Client: The target is a secretion protein from Mycobacteriaceae, possibly just one domain of it. Where does my nanobody sit on it?

Target sequence: MLSEINATRAASGCGPVAPNPQLTASAARHANDMLRSGVQAHTGSDGSSVVQRVTDAGYTSFEDLGEIVFWANGPGGSPAAAVNWWMNSPGHRAVITDCGMTDAGFSAVRSGSMLTVAGDFAKR

Starting nanobody: QLQLVESGGGLVQAGGSLRLSCTASGSTYSMGWFRQGPGKEREFVAVIMVSSGYTYYVDSVKGRFTISRDNAKNTLYLQMNSLKSEDTAVYYCAATKDNGAIRLYWGKGTRVTVSS

Backbone model:
Amino acid sequence: MLSEINATRAASGCGPVAPNPQLTASAARHANDMLRSGVQAHTGSDGSSVVQRVTDAGYTSFEDLGEIVFWANGPGGSPAAAVNWWMNSPGHRAVITDCGMTDAGFSAVRSGSMLTVAGDFAKR
Amino acid sequence: QLQLVESGGGLVQAGGSLRLSCTASGSTYSMGWFRQGPGKEREFVAVIMVSSGYTYYVDSVKGRFTISRDNAKNTLYLQMNSLKSEDTAVYYCAATKDNGAIRLYWGKGTRVTVSS
């Protein structure tokens, strides 16, 4: 997933984002929360924002932050489908291709036919 | 696009109090405060979710700082009590918008100096 994101960023003239384990943990928390709760949103089932989730994961010093999410039920759900859908959405594309972002973390999780994905981007 | 205007910074003695304000030019998903002390990186202070009112604080300010928001005025506040010299920083208002993805926006900052 990260390699596809960085290929897309390069095509837009941006440098790559570095994988960050704290942002990956934040993304995993939220992807699993969406999968368990059945509520696909940026607000966690506990009321948490992306700011709280990245801070709880230990990522506490940043100049910029963004989050993208994806969900699919059925055979069309994949990490590649998520990237394609995001790039055809102006709001999601703007986060992915923000050249100021330096770090990212992603999590894609599945239960049965349901796939949920979260991606957290930051400028350190 | 989204503009954030802070006010209320100044010089205050240790143990004192100060209230910061921030007005947003449009709708927001969450609002919060960050700060950057001398020679330090910008760090998270507090956040409030606009629709639910849920709040979250970094441990170092819990019990001393209170984040709140006036929905009618689209204005964010930070009440800072029991101020310490370590709280000296430029304080930045921050907000997020939800346009399918979350994006973070910043104000220009307001300076707080806590003298000992």

Consultant: The site includes the target's E63–I68 strand, the loop around H42 and T43, and the helices bearing V51 and H92. Binder residues I102 and L104 pair with that strand through backbone hydrogen bonds. All structures and binding effects here are inferred by computation, not measured. Numbering is sequential along each chain and follows no antibody scheme.

Client: How would you rate Y56→N as a change to the binder?

Consultant: Most likely harmful to predicted binding. Binder Y56 rests against target Q52 and hydrogen-bonds to target D56. With asparagine, no reliable bound arrangement emerges, perhaps because the shorter side chain cannot reach that helix. The starting design remains our template, meaning the best design so far.

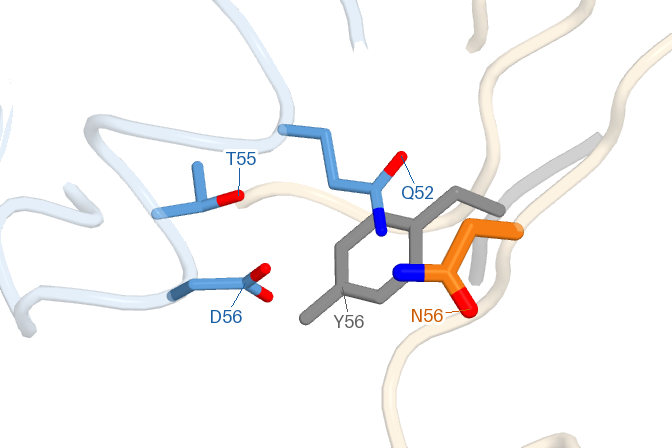
Y56→N near target Q52, T55 and D56, with the old side chain gray, the new one orange and target residues blue. In every panel, a dashed line is a polar contact in that particular model; the text goes by what most predictions agree on, which may be fewer bonds.

Client: Does M49→R/L104→F give better affinity than the template has?

Consultant: No, poorer predicted affinity. In the template, M49 touches target S49, while L104 lies against target F62, D64 and L65. The variant cannot be placed with confidence, so neither substitution can be singled out, and neither is kept.

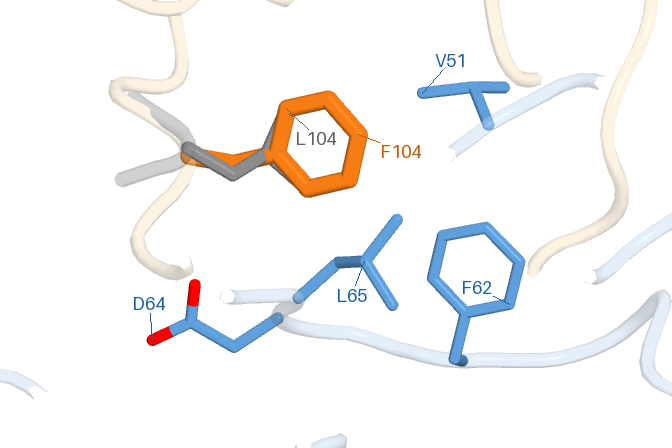
L104→F laid onto the template's pose, near target V51, F62, D64 and L65.

Client: Suppose Y56→K/A101→H is introduced. Is binding predicted to drop?

Consultant: No, it is predicted to stay about level. Binder K56 still touches target Q52 and replaces the hydrogen bond to target D56 with a salt bridge. Binder H101 reaches target G91 and V95, as well as the H92 that alanine touches. The added contacts bring no clear advantage, so the template stands.

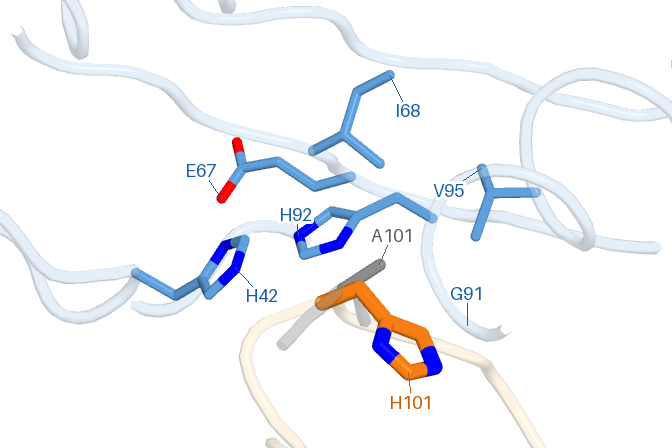
A101→H beside target G91, H92 and V95.

Client: Might the G100→E/R103→K variant bind more poorly?

Consultant: No, it is expected to bind far better. Binder E100 keeps glycine's backbone hydrogen bonds to target H42 and H92. K103 keeps arginine's salt bridge to target D98 but gives up its contact with V95. Elsewhere, binder R42 shifts from target S61 to E63, and binder N99 gains contact with target A41. The nanobody may be seated better, though the contacts do not say which substitution matters. This becomes the template.

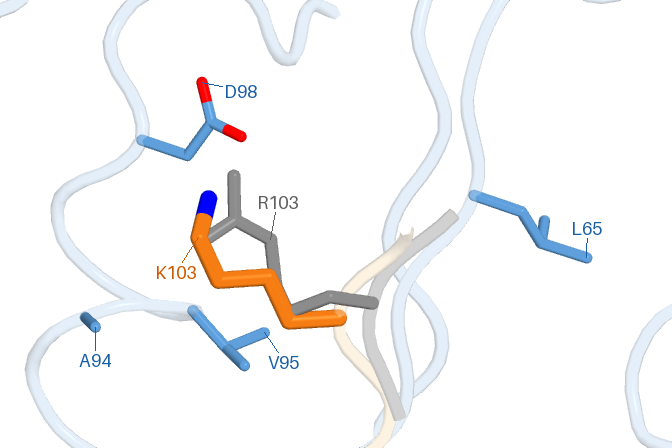
R103→K near target V95 and D98.

Client: What is your rating of Y54→W/Y56→D?

Consultant: Very harmful, by the prediction. Template Y54 lies against target G47, and Y56 against target Q52 and T55. The variant has no dependable pose. Tryptophan may crowd the loop, or the new aspartate may repel target D56. The template is unchanged.

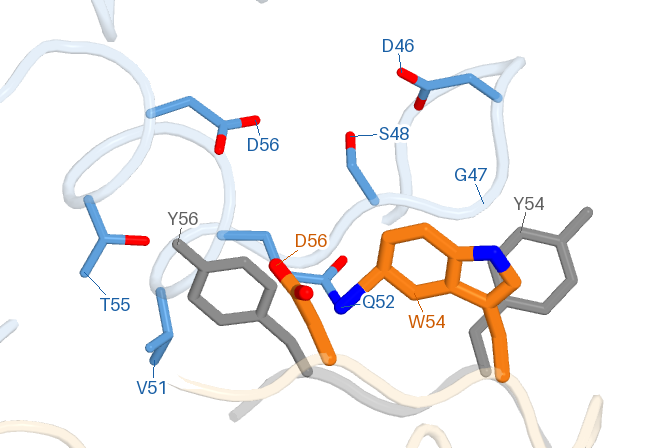
Y54→W/Y56→D near target G47, Q52, T55 and D56.

Client: Does Y54→W alone improve on the template's affinity?

Consultant: No, predicted affinity is far poorer. Replacing the tyrosine against target G47 is enough to leave the complex without a convincing arrangement. I infer that the larger ring system fits this loop badly.

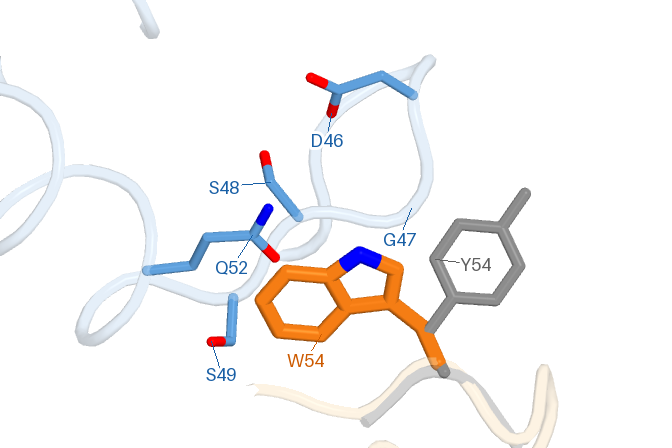
Y54→W laid onto the template's pose, near target D46, G47 and S48.

Client: With Y29→D, is binding predicted to fall?

Consultant: Yes, it is predicted to fall sharply. Binder Y29 hydrogen-bonds to both the backbone and side chain of target T43. The aspartate variant finds no reliable placement, plausibly because a short, charged group cannot take over those bonds.

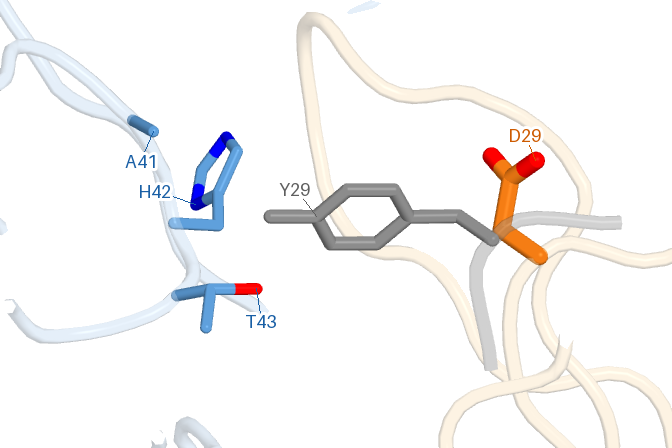
Y29→D beside target A41, H42 and T43.

Client: Would you expect Y29→I to bind more poorly?

Consultant: Yes, far poorer binding is expected. Isoleucine only grazes target T43, and its side chain cannot hydrogen-bond. Binder Y54, Y56 and N99 also lose contact with target G47, Q52 and A41, respectively. Hydrophobic bulk alone seems insufficient, and the template keeps Y29.

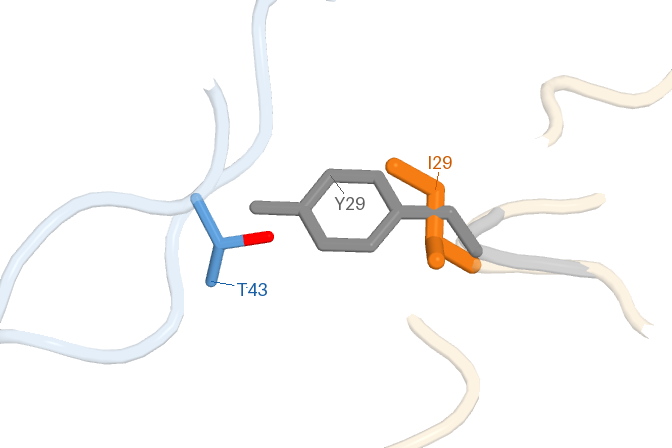
Y29→I beside target T43, with the old binder laid onto the new pose.

Client: How do you rate E100→V/L104→F?

Consultant: Most likely beneficial to predicted binding. Binder V100 preserves the backbone bonds to target H42 and H92. Where template L104 touches only target L65, F104 also reaches V51, so the ring may fill that hydrophobic patch better. That is tentative, since valine arrives with it and F104 fares worse when paired with M49→R. Both substitutions enter the template.

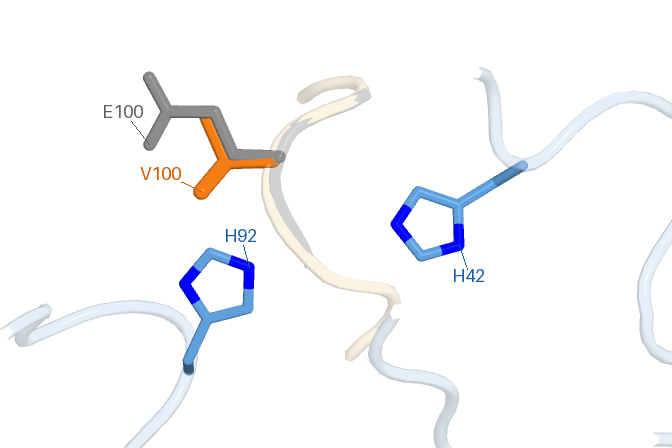
E100→V beside target H42 and H92.

Client: Does Y54→K/Y56→Q have better affinity than this template?

Consultant: No, its computed affinity is far poorer. Binder K54 merely brushes target D46 and G47, where tyrosine sits against G47. Binder Q56 still touches target Q52 and bonds to the backbone of G47 and S49, but loses tyrosine's packing with V51 and T55. The new polar contacts apparently fail to compensate, and neither substitution is kept.

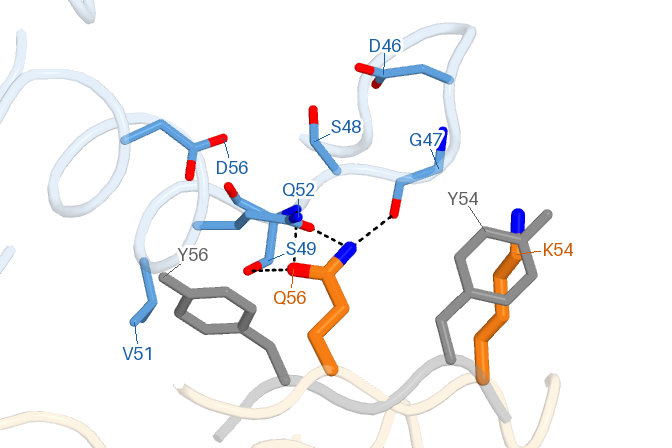
Y54→K/Y56→Q near target D46, G47, S49, V51 and Q52.

Client: Assume Y29→D/V100→G is introduced. Does predicted binding drop?

Consultant: Yes, it is predicted to drop. Binder D29 makes no lasting contact, whereas tyrosine touches target H42 and bonds to T43. G100 retains the backbone bonds to target H42 and H92. Losing Y29 is a plausible cause, given the result for Y29→D alone, though glycine may contribute. The template stands.

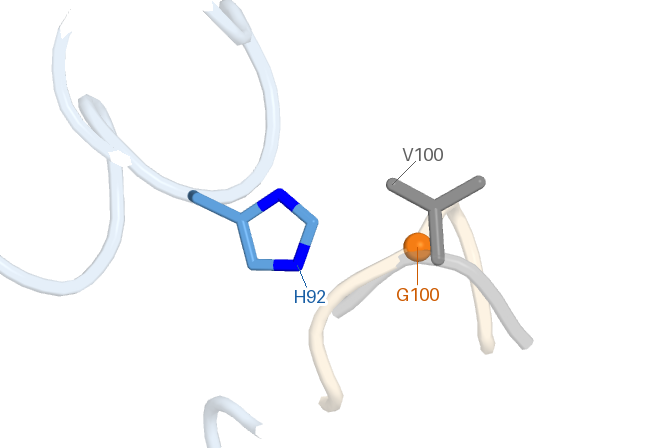
V100→G beside target H92.

Client: Might Y54→H/I102→K bind less well?

Consultant: Yes, much weaker binding is expected. Template Y54 meets target G47, while I102 nestles against target H42, G66 and E67 and pairs with the E67 backbone. The variant yields no trustworthy pose. Burying a charge at position 102 could be costly, but its effect cannot be separated from histidine's.

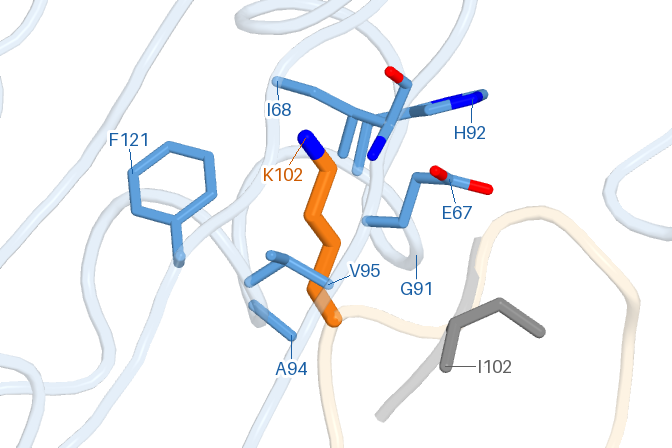
I102→K laid onto the template's pose, near target E67, I68, H92 and V95.

Client: How would you judge I102→V?

Consultant: Probably harmful to modelled binding. Binder V102 keeps isoleucine's contacts, including the backbone pairing with target E67, and even adds target V50. The contacts do not explain the decline. I102 stays.

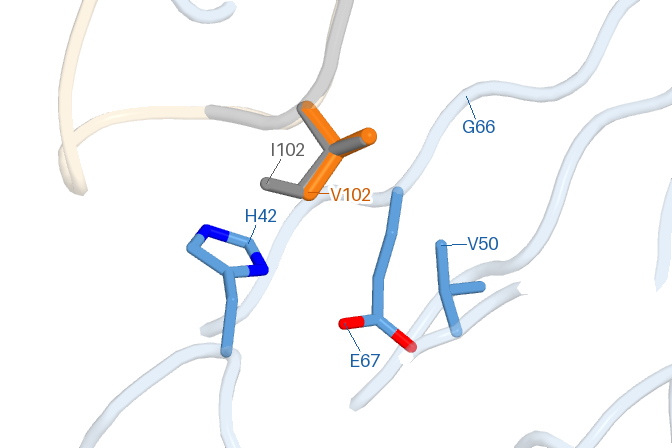
I102→V among target H42, V50, G66 and E67.

Client: Does Y56→Q by itself give better affinity?

Consultant: No, far poorer predicted affinity. Glutamine hydrogen-bonds to target S49 and Q52 and still rests on Q52, but the ring's contacts with target V51 and T55 disappear. Binder Y29 also loses its bond to the target T43 backbone. Covering this helix seems to matter more than adding hydrogen bonds.

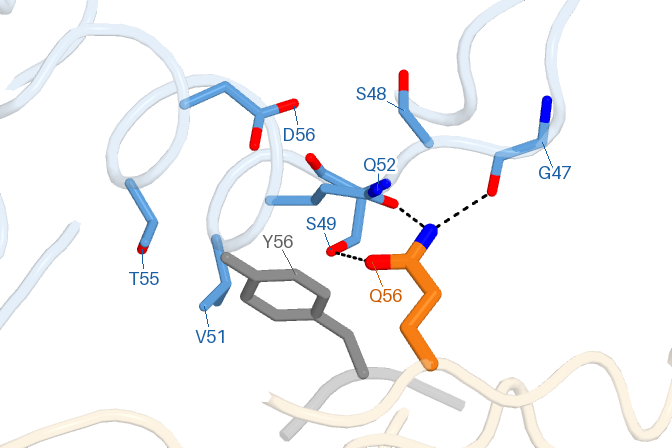
Y56→Q near target S49, V51, Q52 and T55.

Client: If V100→S/K103→F is introduced, is binding predicted to decline?

Consultant: Yes, a steep decline is predicted. Template V100 bonds through its backbone to target H42 and H92, and K103 pairs with target D98. The variant has no credible placement. Phenylalanine cannot form that salt bridge, which is a possible cause, although serine may share responsibility.

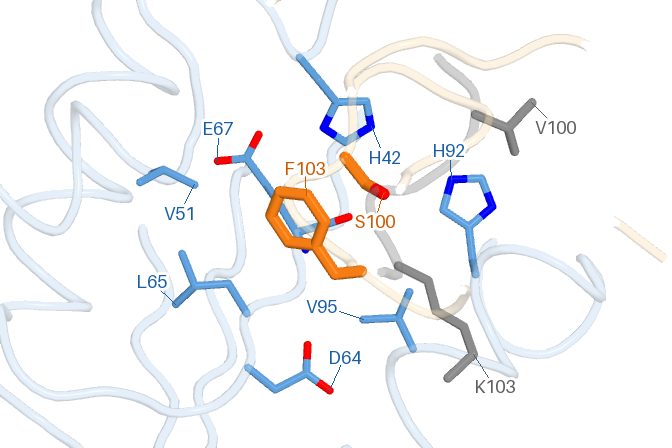
V100→S/K103→F laid onto the template's pose, near target H42, L65, H92 and V95.

Client: Might the Y54→M variant bind more poorly?

Consultant: No, better binding is expected. Methionine lies against target G47 just as tyrosine does, and binder M49 gains contact with target S49. A flexible, uncharged side chain may settle against this loop more easily than a ring. This becomes the template.

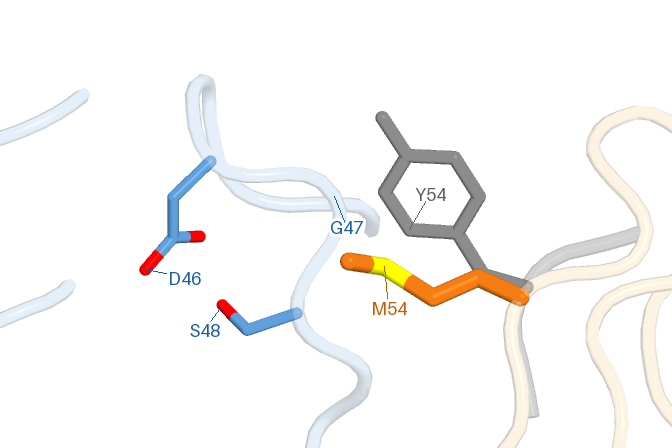
Y54→M beside target D46, G47 and S48.

Client: How do you rate M54→Y/V100→G?

Consultant: Most likely very harmful to predicted binding. Binder Y54 keeps the contact with target G47 and adds packing and a hydrogen bond with Q52, while G100 retains the backbone bonds. Elsewhere, binder Y56 gains a bond to target D56, but binder F44 and E41 lose target F62 and E63, respectively. These mixed changes do not readily explain so large a loss. Neither substitution is kept.

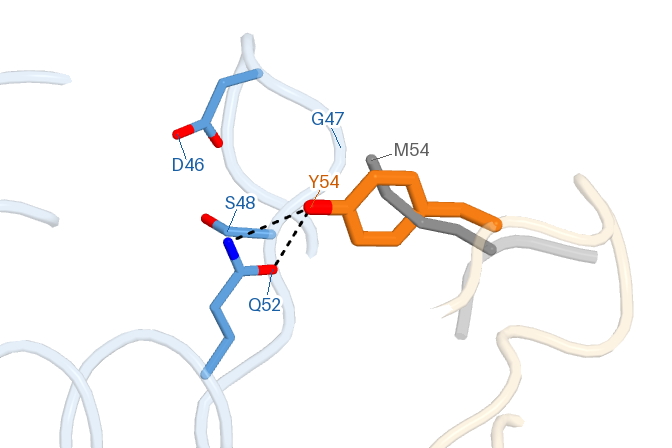
M54→Y near target G47 and Q52.

Client: Which design comes out best overall?

Consultant: The one carrying Y54→M/G100→V/R103→K/L104→F relative to the start. It is predicted to bind far better than the starting nanobody, and its interface is modelled with confidence.

Its sequence: QLQLVESGGGLVQAGGSLRLSCTASGSTYSMGWFRQGPGKEREFVAVIMVSSGMTYYVDSVKGRFTISRDNAKNTLYLQMNSLKSEDTAVYYCAATKDNVAIKFYWGKGTRVTVSS

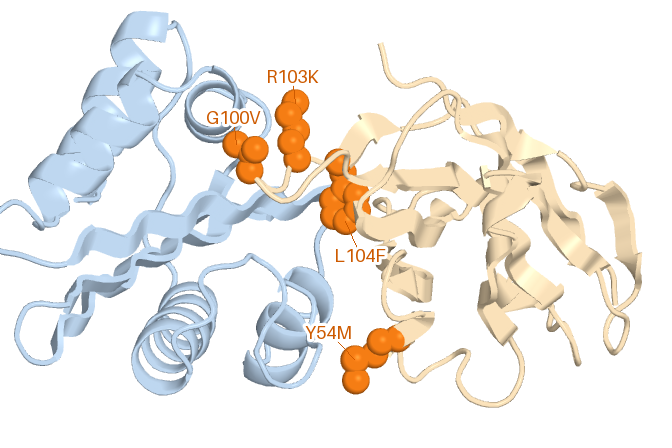
The whole final complex, with the target pale blue, the binder pale orange and side chains that differ from the start as orange spheres.

Client: What does this target want from a binder?

Consultant: The predictions favor a binder loop, residues 99–104, that combines backbone hydrogen bonds with hydrophobic packing. Isoleucine at 102 pairs with target E67 and does better than valine. Lysine at 103 supplies a positive charge for target D98, and phenylalanine at 104 covers target V51 and L65. Position 100 meets target H42 and H92 through its backbone, with valine in the best design. The choices at 100, 103 and 104 are supported only in combination with other substitutions.

Around that loop, the predictions favor tyrosine at 29 to bond with target T43, methionine at 54 against target G47, and tyrosine at 56 across target Q52 and T55, although lysine there is tolerated alongside A101→H. They argue against aspartate or isoleucine at 29, tryptophan at 54 and small amides at 56. Less certainly, they also discourage adding a charge at 102 or removing the one at 103.